The target was fructose-6-phosphate aldolase from Bacteroidia, or possibly a single domain of it.

Target sequence: MYLLKVKGTSNLPDFVQLRDENMKLLAYFTPGNAEKSLVTYGFKRSKRKKLMKEIPSLDYGILTKIQTR

Starting nanobody, numbered sequentially rather than by an antibody scheme: DVQLVESGGGLVQAGGSLRVSCAASGRIFGLISMGWFRQAPGKEREFVAAINWNDGSTYYADSVKGRFTISRDSAKNTVYLQMNSLKPEDTAVYYCAASYLNVRYISRSTGFIDYWGQGTQVTVSS

Backbone model:
């Protein structure tokens, strides 16, 4: 799976896309909703904490490969 | 959803110039890259040029470098491809493409394209 950070425009916040290995959009969430969304997609607690620390520093338009465990 | 509409294709003599345009509309917020691919009869769709919205950086296929220039008009959400010194080998359907990914990805594979236009025909006569 991949994370892809997308810059917000106008009055919309930044959001993060979750994509599969074929680039299909699985889900998206705001940084403020990240934990709830990651739980929904089966990410374990330690991985969720790691990802939530990393999201603010992600570059826009750059894939980050991730695993649920 | 996003719609991409190409225009400006046509018939041109070898050595001539042509400018094609692609207007993006709909839910276009957050798109990172837009560009052009082309498909000649009997060939696979190939990368031509792309531009990153965030920093303005551009990428060109080797076959068009120095002859084609990609640019954008952010106010119109439009990308242009200025094609100079046209050759018969440039004859193809030119497809507009857009992605949430950086140009480094889309220049390497069509699998990274999120949206395609319908295409515009460019024919270069000898």
């Amino acid at each position: 799976m991949y994370l892809l950070k997308v810059k917000g425009t106008s009055n919309l916040p930044d959001f993060v896309q979750l994509r599969d290995e074929n680039m299909k959009l699985l889900a998206y969430f705001t940084p403020g909703n990240a934990e709830k969304s990651l739980v929904t997609y089966g990410f374990k607690r330690s991985k969720r904490k790691k990802l939530m620390k990393e999201i603010p520093s992600l570059d826009y338009g750059i894939l980050t490969k991730i695993q649920t465990r | 959803d996003v719609q991409l509409v190409e225009s400006g294709g046509g018939l041109v003599q070898a050595g001539g110039s042509l400018r094609v345009s692609c207007a993006a509309s709909g839910r276009i917020f957050g798109l990172i890259s837009m560009g052009w691919f082309r498909q000649a009869p009997g060939k696979e769709r190939e990368f031509v040029a792309a531009i990153n919205w965030n920093d303005g950086s551009t990428y060109y296929a080797d076959s068009v470098k120095g002859r084609f220039t990609i640019s954008r008009d952010s106010a119109k959400n439009t990308v242009y491809l200025q094609m100079n010194s046209l050759k018969p080998e440039d004859t193809a359907v030119y497809y507009c493409a857009a992605s949430y990914l950086n140009v480094r990805y889309i220049s390497r594979s069509t699998g990274f394209i999120d949206y395609w236009g319908q295409g515009t025909q460019v024919t270069v006569s000898s």

All structures and binding outcomes here were computed, and none was checked by experiment.

Trial 1 changed binder leucine 101 to isoleucine, in the CDR3 loop, where the leucine lay against target Leu4 and Leu63. The modelled interaction got much stronger. Ile101 kept both neighbours and added target Arg19, while binder Phe112 gained contact with target Leu63 and binder Arg104 left target Ile62. Isoleucine is similarly hydrophobic but branches nearer the backbone, a shape that probably fitted this patch more snugly. This variant became the current lead.

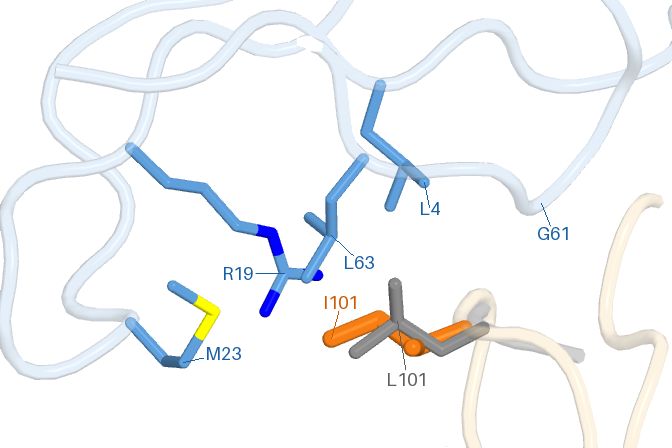
Leucine 101 to isoleucine beside target Leu4, Arg19, Met23, Gly61 and Leu63, with the old side chain in gray, the new one in orange and target residues in blue. In every panel, a dashed line is a polar contact in that particular model; the description keeps to bonds found in a majority of the models.

Trial 2 took binder tyrosine 105 to glutamate. This CDR3 tyrosine rested on target Ile62 and Leu63 and made a hydrogen bond to the Leu63 backbone. The mutation was predicted to be severely damaging and was dropped. The variant could not be placed reliably on the target, so its contacts were unknown. A short, charged side chain was presumably a poor substitute for a ring covering hydrophobic residues.

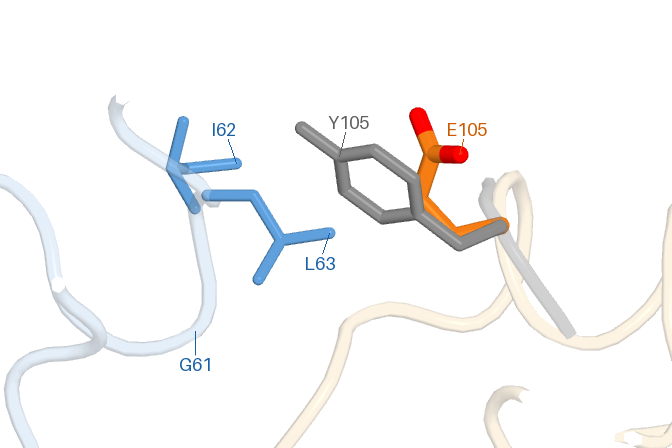
Tyrosine 105 to glutamate, overlaid on the earlier design's pose, with target Gly61, Ile62 and Leu63.

In trial 3, the mutation was binder glycine 111 to lysine, at a CDR3 position that only grazed target Met23. It was predicted to improve binding. Lys111 brushed target Glu21, Asn22 and Met23; elsewhere, binder Ile101 gained target Met23, and binder Phe29 lost target Leu12. A positive charge near Glu21 may have been favorable, although no salt bridge appeared, and replacing a flexible glycine may have steadied the loop. The current lead now carried both Ile101 and Lys111.

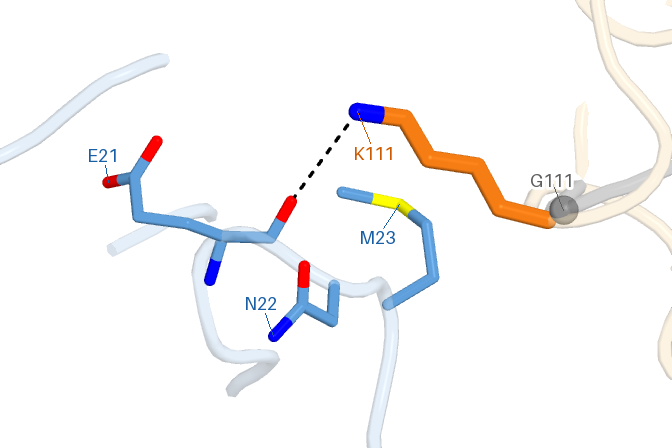
Glycine 111 to lysine, shown with target Glu21, Asn22 and Met23.

Trial 4 lengthened binder aspartate 114 to glutamate. The aspartate, late in CDR3, formed a salt bridge with target Arg19. The extra carbon was expected to hurt badly, and the current lead stood. Glu114 still made the salt bridge, but binder Ile101 lost target Arg19, Met23 and Leu63, while binder Phe29 regained target Leu12. Keeping the charge pair with a longer side chain may have shifted the binder enough to loosen the neighbouring hydrophobic contacts.

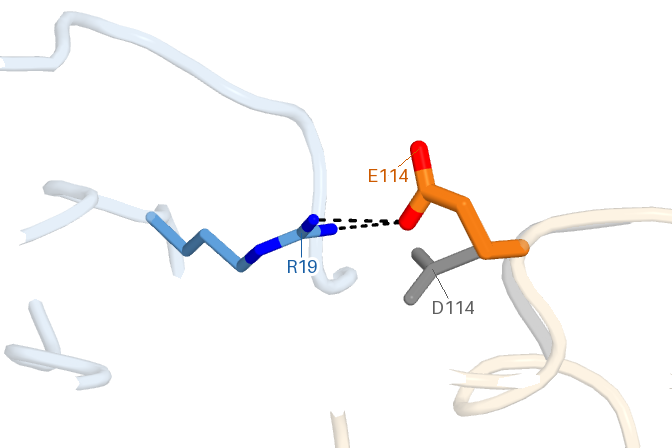
Aspartate 114 to glutamate, next to target Arg19.

Trial 5 changed binder aspartate 114 to serine, putting a small neutral group in place of the acid paired with target Arg19. The modelled interaction got far weaker, so the aspartate stayed. No dependable binding arrangement emerged. Serine can form hydrogen bonds but not a salt bridge, and together with the glutamate result this suggested that both charge and length mattered here.

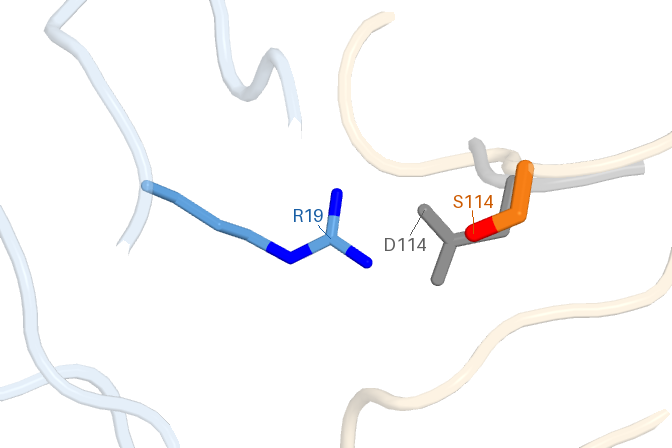
Aspartate 114 to serine, with target Arg19.

Trial 6 turned binder isoleucine 101 to proline. In the current lead, the isoleucine sat among target Leu4, Arg19, Met23 and Leu63. Proline was predicted to impair binding severely and was not kept. The position of this variant on the target was uncertain. Proline has less reach, restricts the backbone and lacks an amide hydrogen, so it may have both underfilled the site and distorted the loop next to binder Asn102, whose backbone had hydrogen-bonded to that of target Gly61.

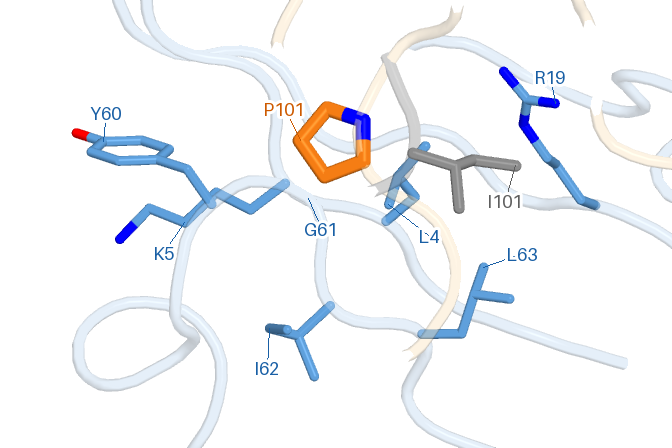
Isoleucine 101 to proline, superimposed on the earlier design's pose, with target Leu4, Lys5, Arg19, Tyr60, Gly61, Ile62 and Leu63.

For trial 7, the mutation was binder phenylalanine 112 to tyrosine, on a CDR3 ring that leaned against target Met23 and Leu63. It was predicted to be tolerated, with no clear gain, and the current lead kept phenylalanine. Tyr112 touched the same residues. The shared ring apparently did the work, while the added hydroxyl found no evident partner.

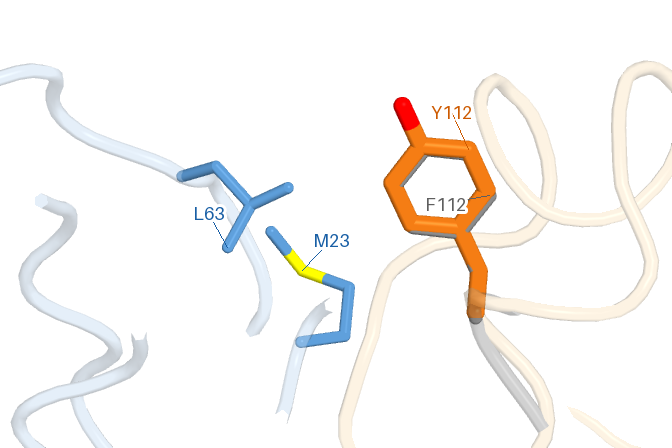
Phenylalanine 112 to tyrosine, against target Met23 and Leu63.

Trial 8 changed binder tyrosine 105 to arginine, replacing the residue that covered target Ile62 and Leu63 and hydrogen-bonded to the Leu63 backbone. The modelled interaction got weaker, and the mutation was set aside. Arg105 only skimmed Leu63, losing both the Ile62 contact and the hydrogen bond. Binder Asn102 gained a hydrogen bond to the backbone of target Gly61, but this apparently could not make up for the missing ring.

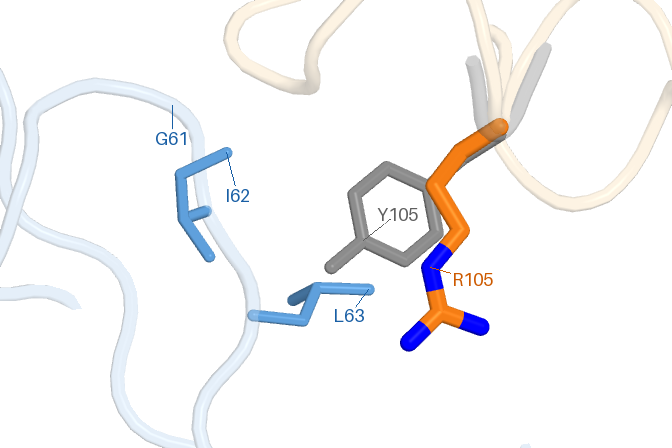
Tyrosine 105 to arginine, near target Gly61, Ile62 and Leu63.

Trial 9 took binder tyrosine 105 to lysine, again exchanging the ring on target Ile62 and Leu63 and its backbone hydrogen bond. This was expected to hurt, so tyrosine remained. Lys105 held no consistent contact with the target, although binder Asn102 again gained a hydrogen bond to the target Gly61 backbone. Since charges of either sign had fared worse, the likeliest common cause was the loss of the tyrosine's broad surface and hydrogen bond.

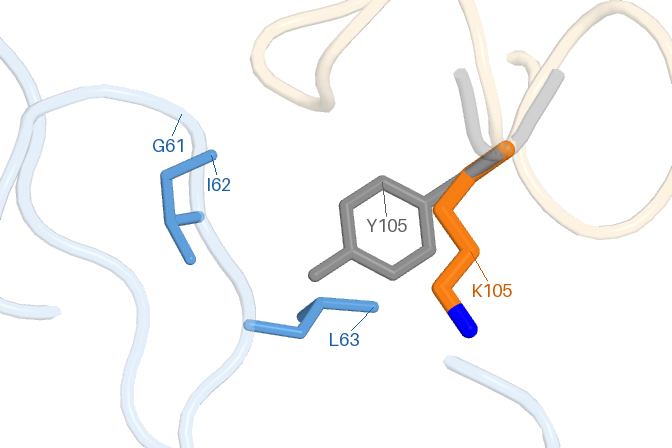
Tyrosine 105 to lysine, drawn with target Gly61, Ile62 and Leu63.

Trial 10 moved to CDR1 and changed binder phenylalanine 29 to serine. The ring lay along a target loop formed by Lys7, Gly8 and Thr9. Predicted binding was essentially unchanged, as was the current lead. Ser29 made only light contact with the same residues. The ring therefore seemed to contribute little, perhaps because this largely polar loop offered little hydrophobic surface to bury.

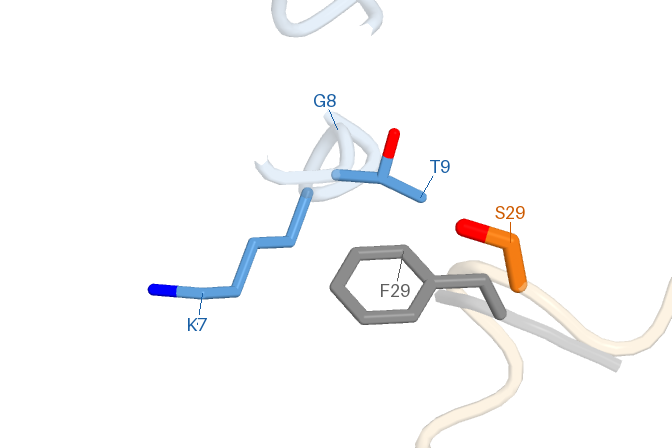
Phenylalanine 29 to serine, alongside target Lys7, Gly8 and Thr9.

In trial 11, the mutation was binder phenylalanine 112 to asparagine, at the ring touching target Met23 and Leu63. It was predicted to be damaging and was not carried forward. Asn112 lost Leu63 and only grazed Met23, while binder Phe29 picked up target Leu12 and binder Asn102 settled against target Gly61. A small polar amide probably could not cover the hydrophobic surface that either phenylalanine or tyrosine had reached.

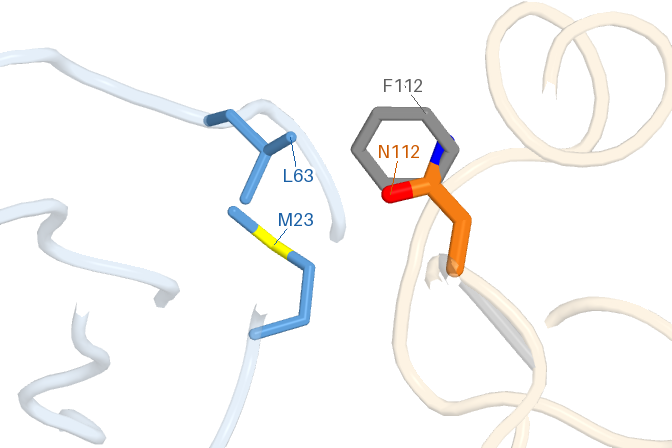
Phenylalanine 112 to asparagine, with target Met23 and Leu63.

Trial 12 enlarged binder glycine 30 to tyrosine, at a CDR1 position in faint contact with target Val6 and Lys7. The mutation was predicted to impair binding greatly, and glycine was retained. Tyr30 nevertheless spread across target Val6, Lys7, Gly8, Leu12 and Phe15, while binder Ile101 lost target Met23. These contacts did not readily explain so large a loss. The bulky ring may have nudged CDR3 out of place, or CDR1 may have needed the backbone freedom of glycine.

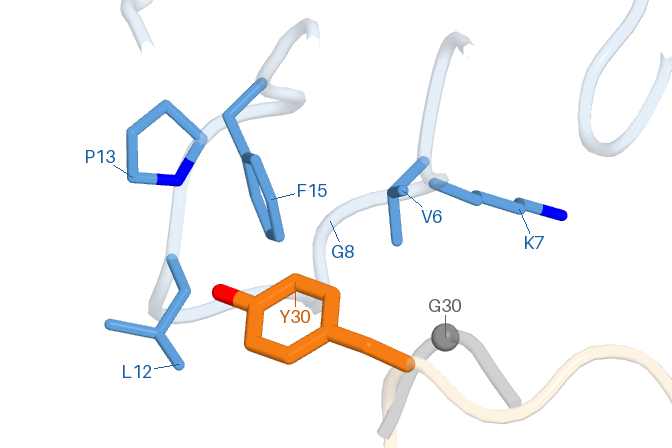
Glycine 30 to tyrosine, among target Val6, Lys7, Gly8, Leu12, Pro13 and Phe15.

Trial 13 changed binder isoleucine 101 to lysine, in the site lined by target Leu4, Arg19, Met23 and Leu63. The modelled interaction got much weaker, and isoleucine stayed. The variant had no trustworthy placement on the target. Lysine would have brought a positive charge into a mostly hydrophobic site beside Arg19, which was probably unfavorable on both grounds.

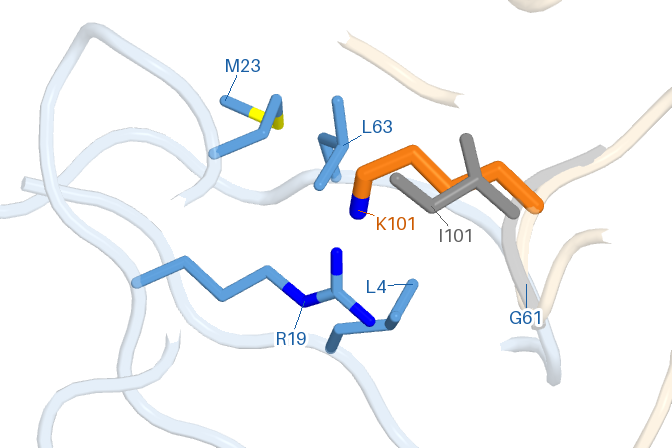
Isoleucine 101 to lysine, laid over the earlier design's pose, with target Leu4, Arg19, Met23, Gly61 and Leu63.

Trial 14 took binder tyrosine 100 to leucine. In the current lead, this CDR3 tyrosine rested against target Val6. The substitution was expected to hurt considerably and was discarded. How the variant would sit on the target was left unresolved. Leucine is hydrophobic too, so the result suggested a need for the size or flat shape of the ring, or else for its hydroxyl.

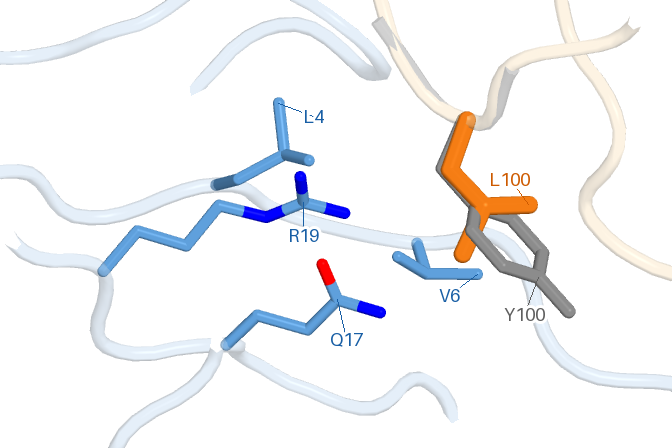
Tyrosine 100 to leucine, placed on the earlier design's pose, with target Leu4, Val6, Gln17 and Arg19.

Trial 15 changed binder tyrosine 100 to phenylalanine, removing only the hydroxyl from the ring on target Val6. This was predicted to be tolerated, without an advantage that would displace the current lead. Phe100 kept the Val6 contact. Set beside the leucine result, this pointed to the aromatic ring as the important feature and to the hydroxyl as dispensable.

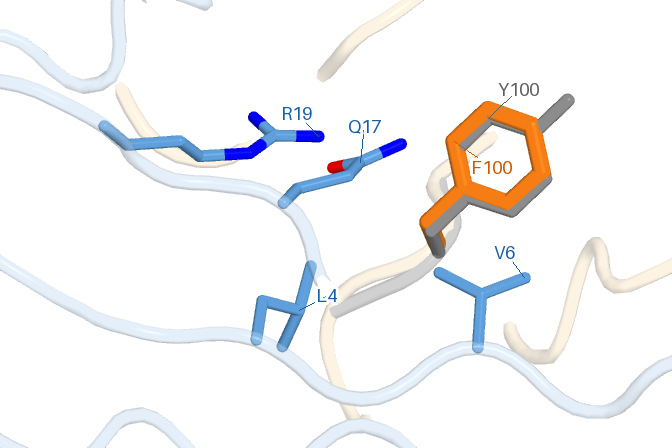
Tyrosine 100 to phenylalanine, beside target Leu4, Val6, Gln17 and Arg19.

For trial 16, the mutation was binder phenylalanine 29 to aspartate, where the ring ran along target Lys7, Gly8 and Thr9. The modelled interaction stayed about as strong, and the mutation was not adopted. Asp29 touched only Thr9 and formed no salt bridge with Lys7. As with serine, giving up the ring cost little, suggesting that this position was peripheral.

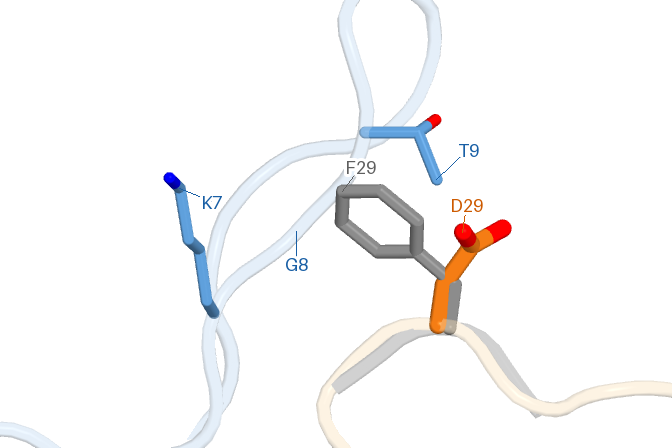
Phenylalanine 29 to aspartate, near target Lys7, Gly8 and Thr9.

Trial 17 turned binder isoleucine 32 to glutamate. This CDR1 residue made only glancing contact with target Tyr60 and Gly61. The change was expected neither to help nor to hurt, and the current lead was left as it was. Glu32 lay more firmly against both residues but made no hydrogen bond or salt bridge to the target. Any benefit of closer contact may have been offset by an unpaired charge.

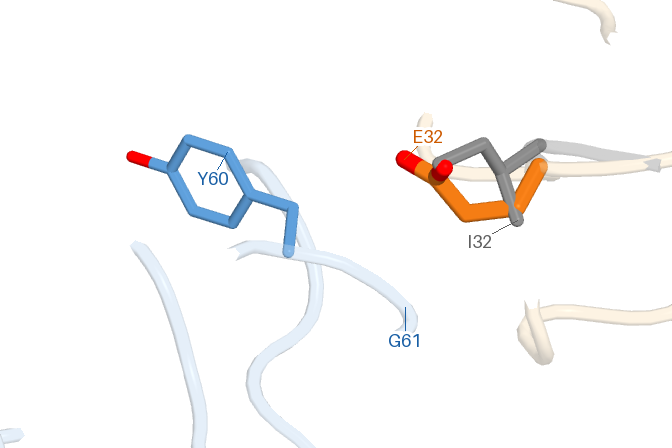
Isoleucine 32 to glutamate, next to target Tyr60 and Gly61.

Trial 18 changed binder aspartate 114 to glycine, deleting the side chain that formed the salt bridge with target Arg19. The mutation was predicted to be highly damaging and was rejected. No reliable bound arrangement was found. As with serine, the loss of the charge pair was the likely cause, and extra loop flexibility may have added to it.

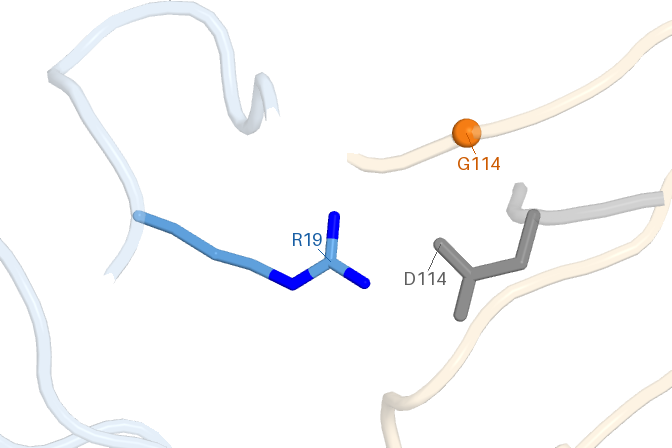
Aspartate 114 to glycine, shown with target Arg19.

The best design overall carried two mutations, leucine 101 to isoleucine and glycine 111 to lysine. It was predicted to bind far better than the starting nanobody, although confidence in its modelled interface was only moderate.

Final sequence: DVQLVESGGGLVQAGGSLRVSCAASGRIFGLISMGWFRQAPGKEREFVAAINWNDGSTYYADSVKGRFTISRDSAKNTVYLQMNSLKPEDTAVYYCAASYINVRYISRSTKFIDYWGQGTQVTVSS

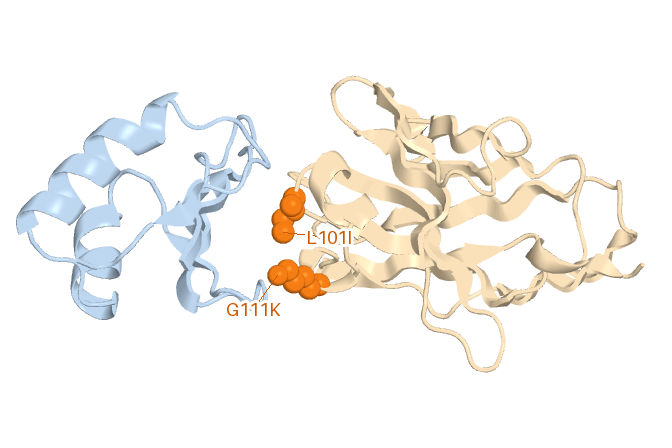
The whole final complex, with the target in pale blue, the binder in pale orange and the side chains that differ from the start as orange spheres.

The predictions favored a binder whose CDR3 covered the hydrophobic surface of target Leu4, Val6, Met23, Ile62 and Leu63 while pairing with target Arg19. At binder position 101 they preferred isoleucine to leucine and strongly disfavored proline and lysine. Positions 100 and 112 each called for an aromatic ring, either phenylalanine or tyrosine, whereas leucine at 100 and asparagine at 112 weakened predicted binding. Position 105 did best with tyrosine, which combined cover of target Ile62 and Leu63 with a hydrogen bond to the target backbone; every charged replacement tried there fared worse.

Among the binder's polar residues, aspartate was strongly favored at 114, where even glutamate was predicted to be damaging despite keeping the salt bridge. Lysine was preferred to glycine at 111, near target Glu21. Binder Asn102 supplied a backbone hydrogen bond to target Gly61, though it was never varied. In CDR1, positions 29 and 32 accepted the polar or acidic residues tried without predicted gain, while the predictions argued against replacing Gly30 with a bulky tyrosine, even though it touched more of the target.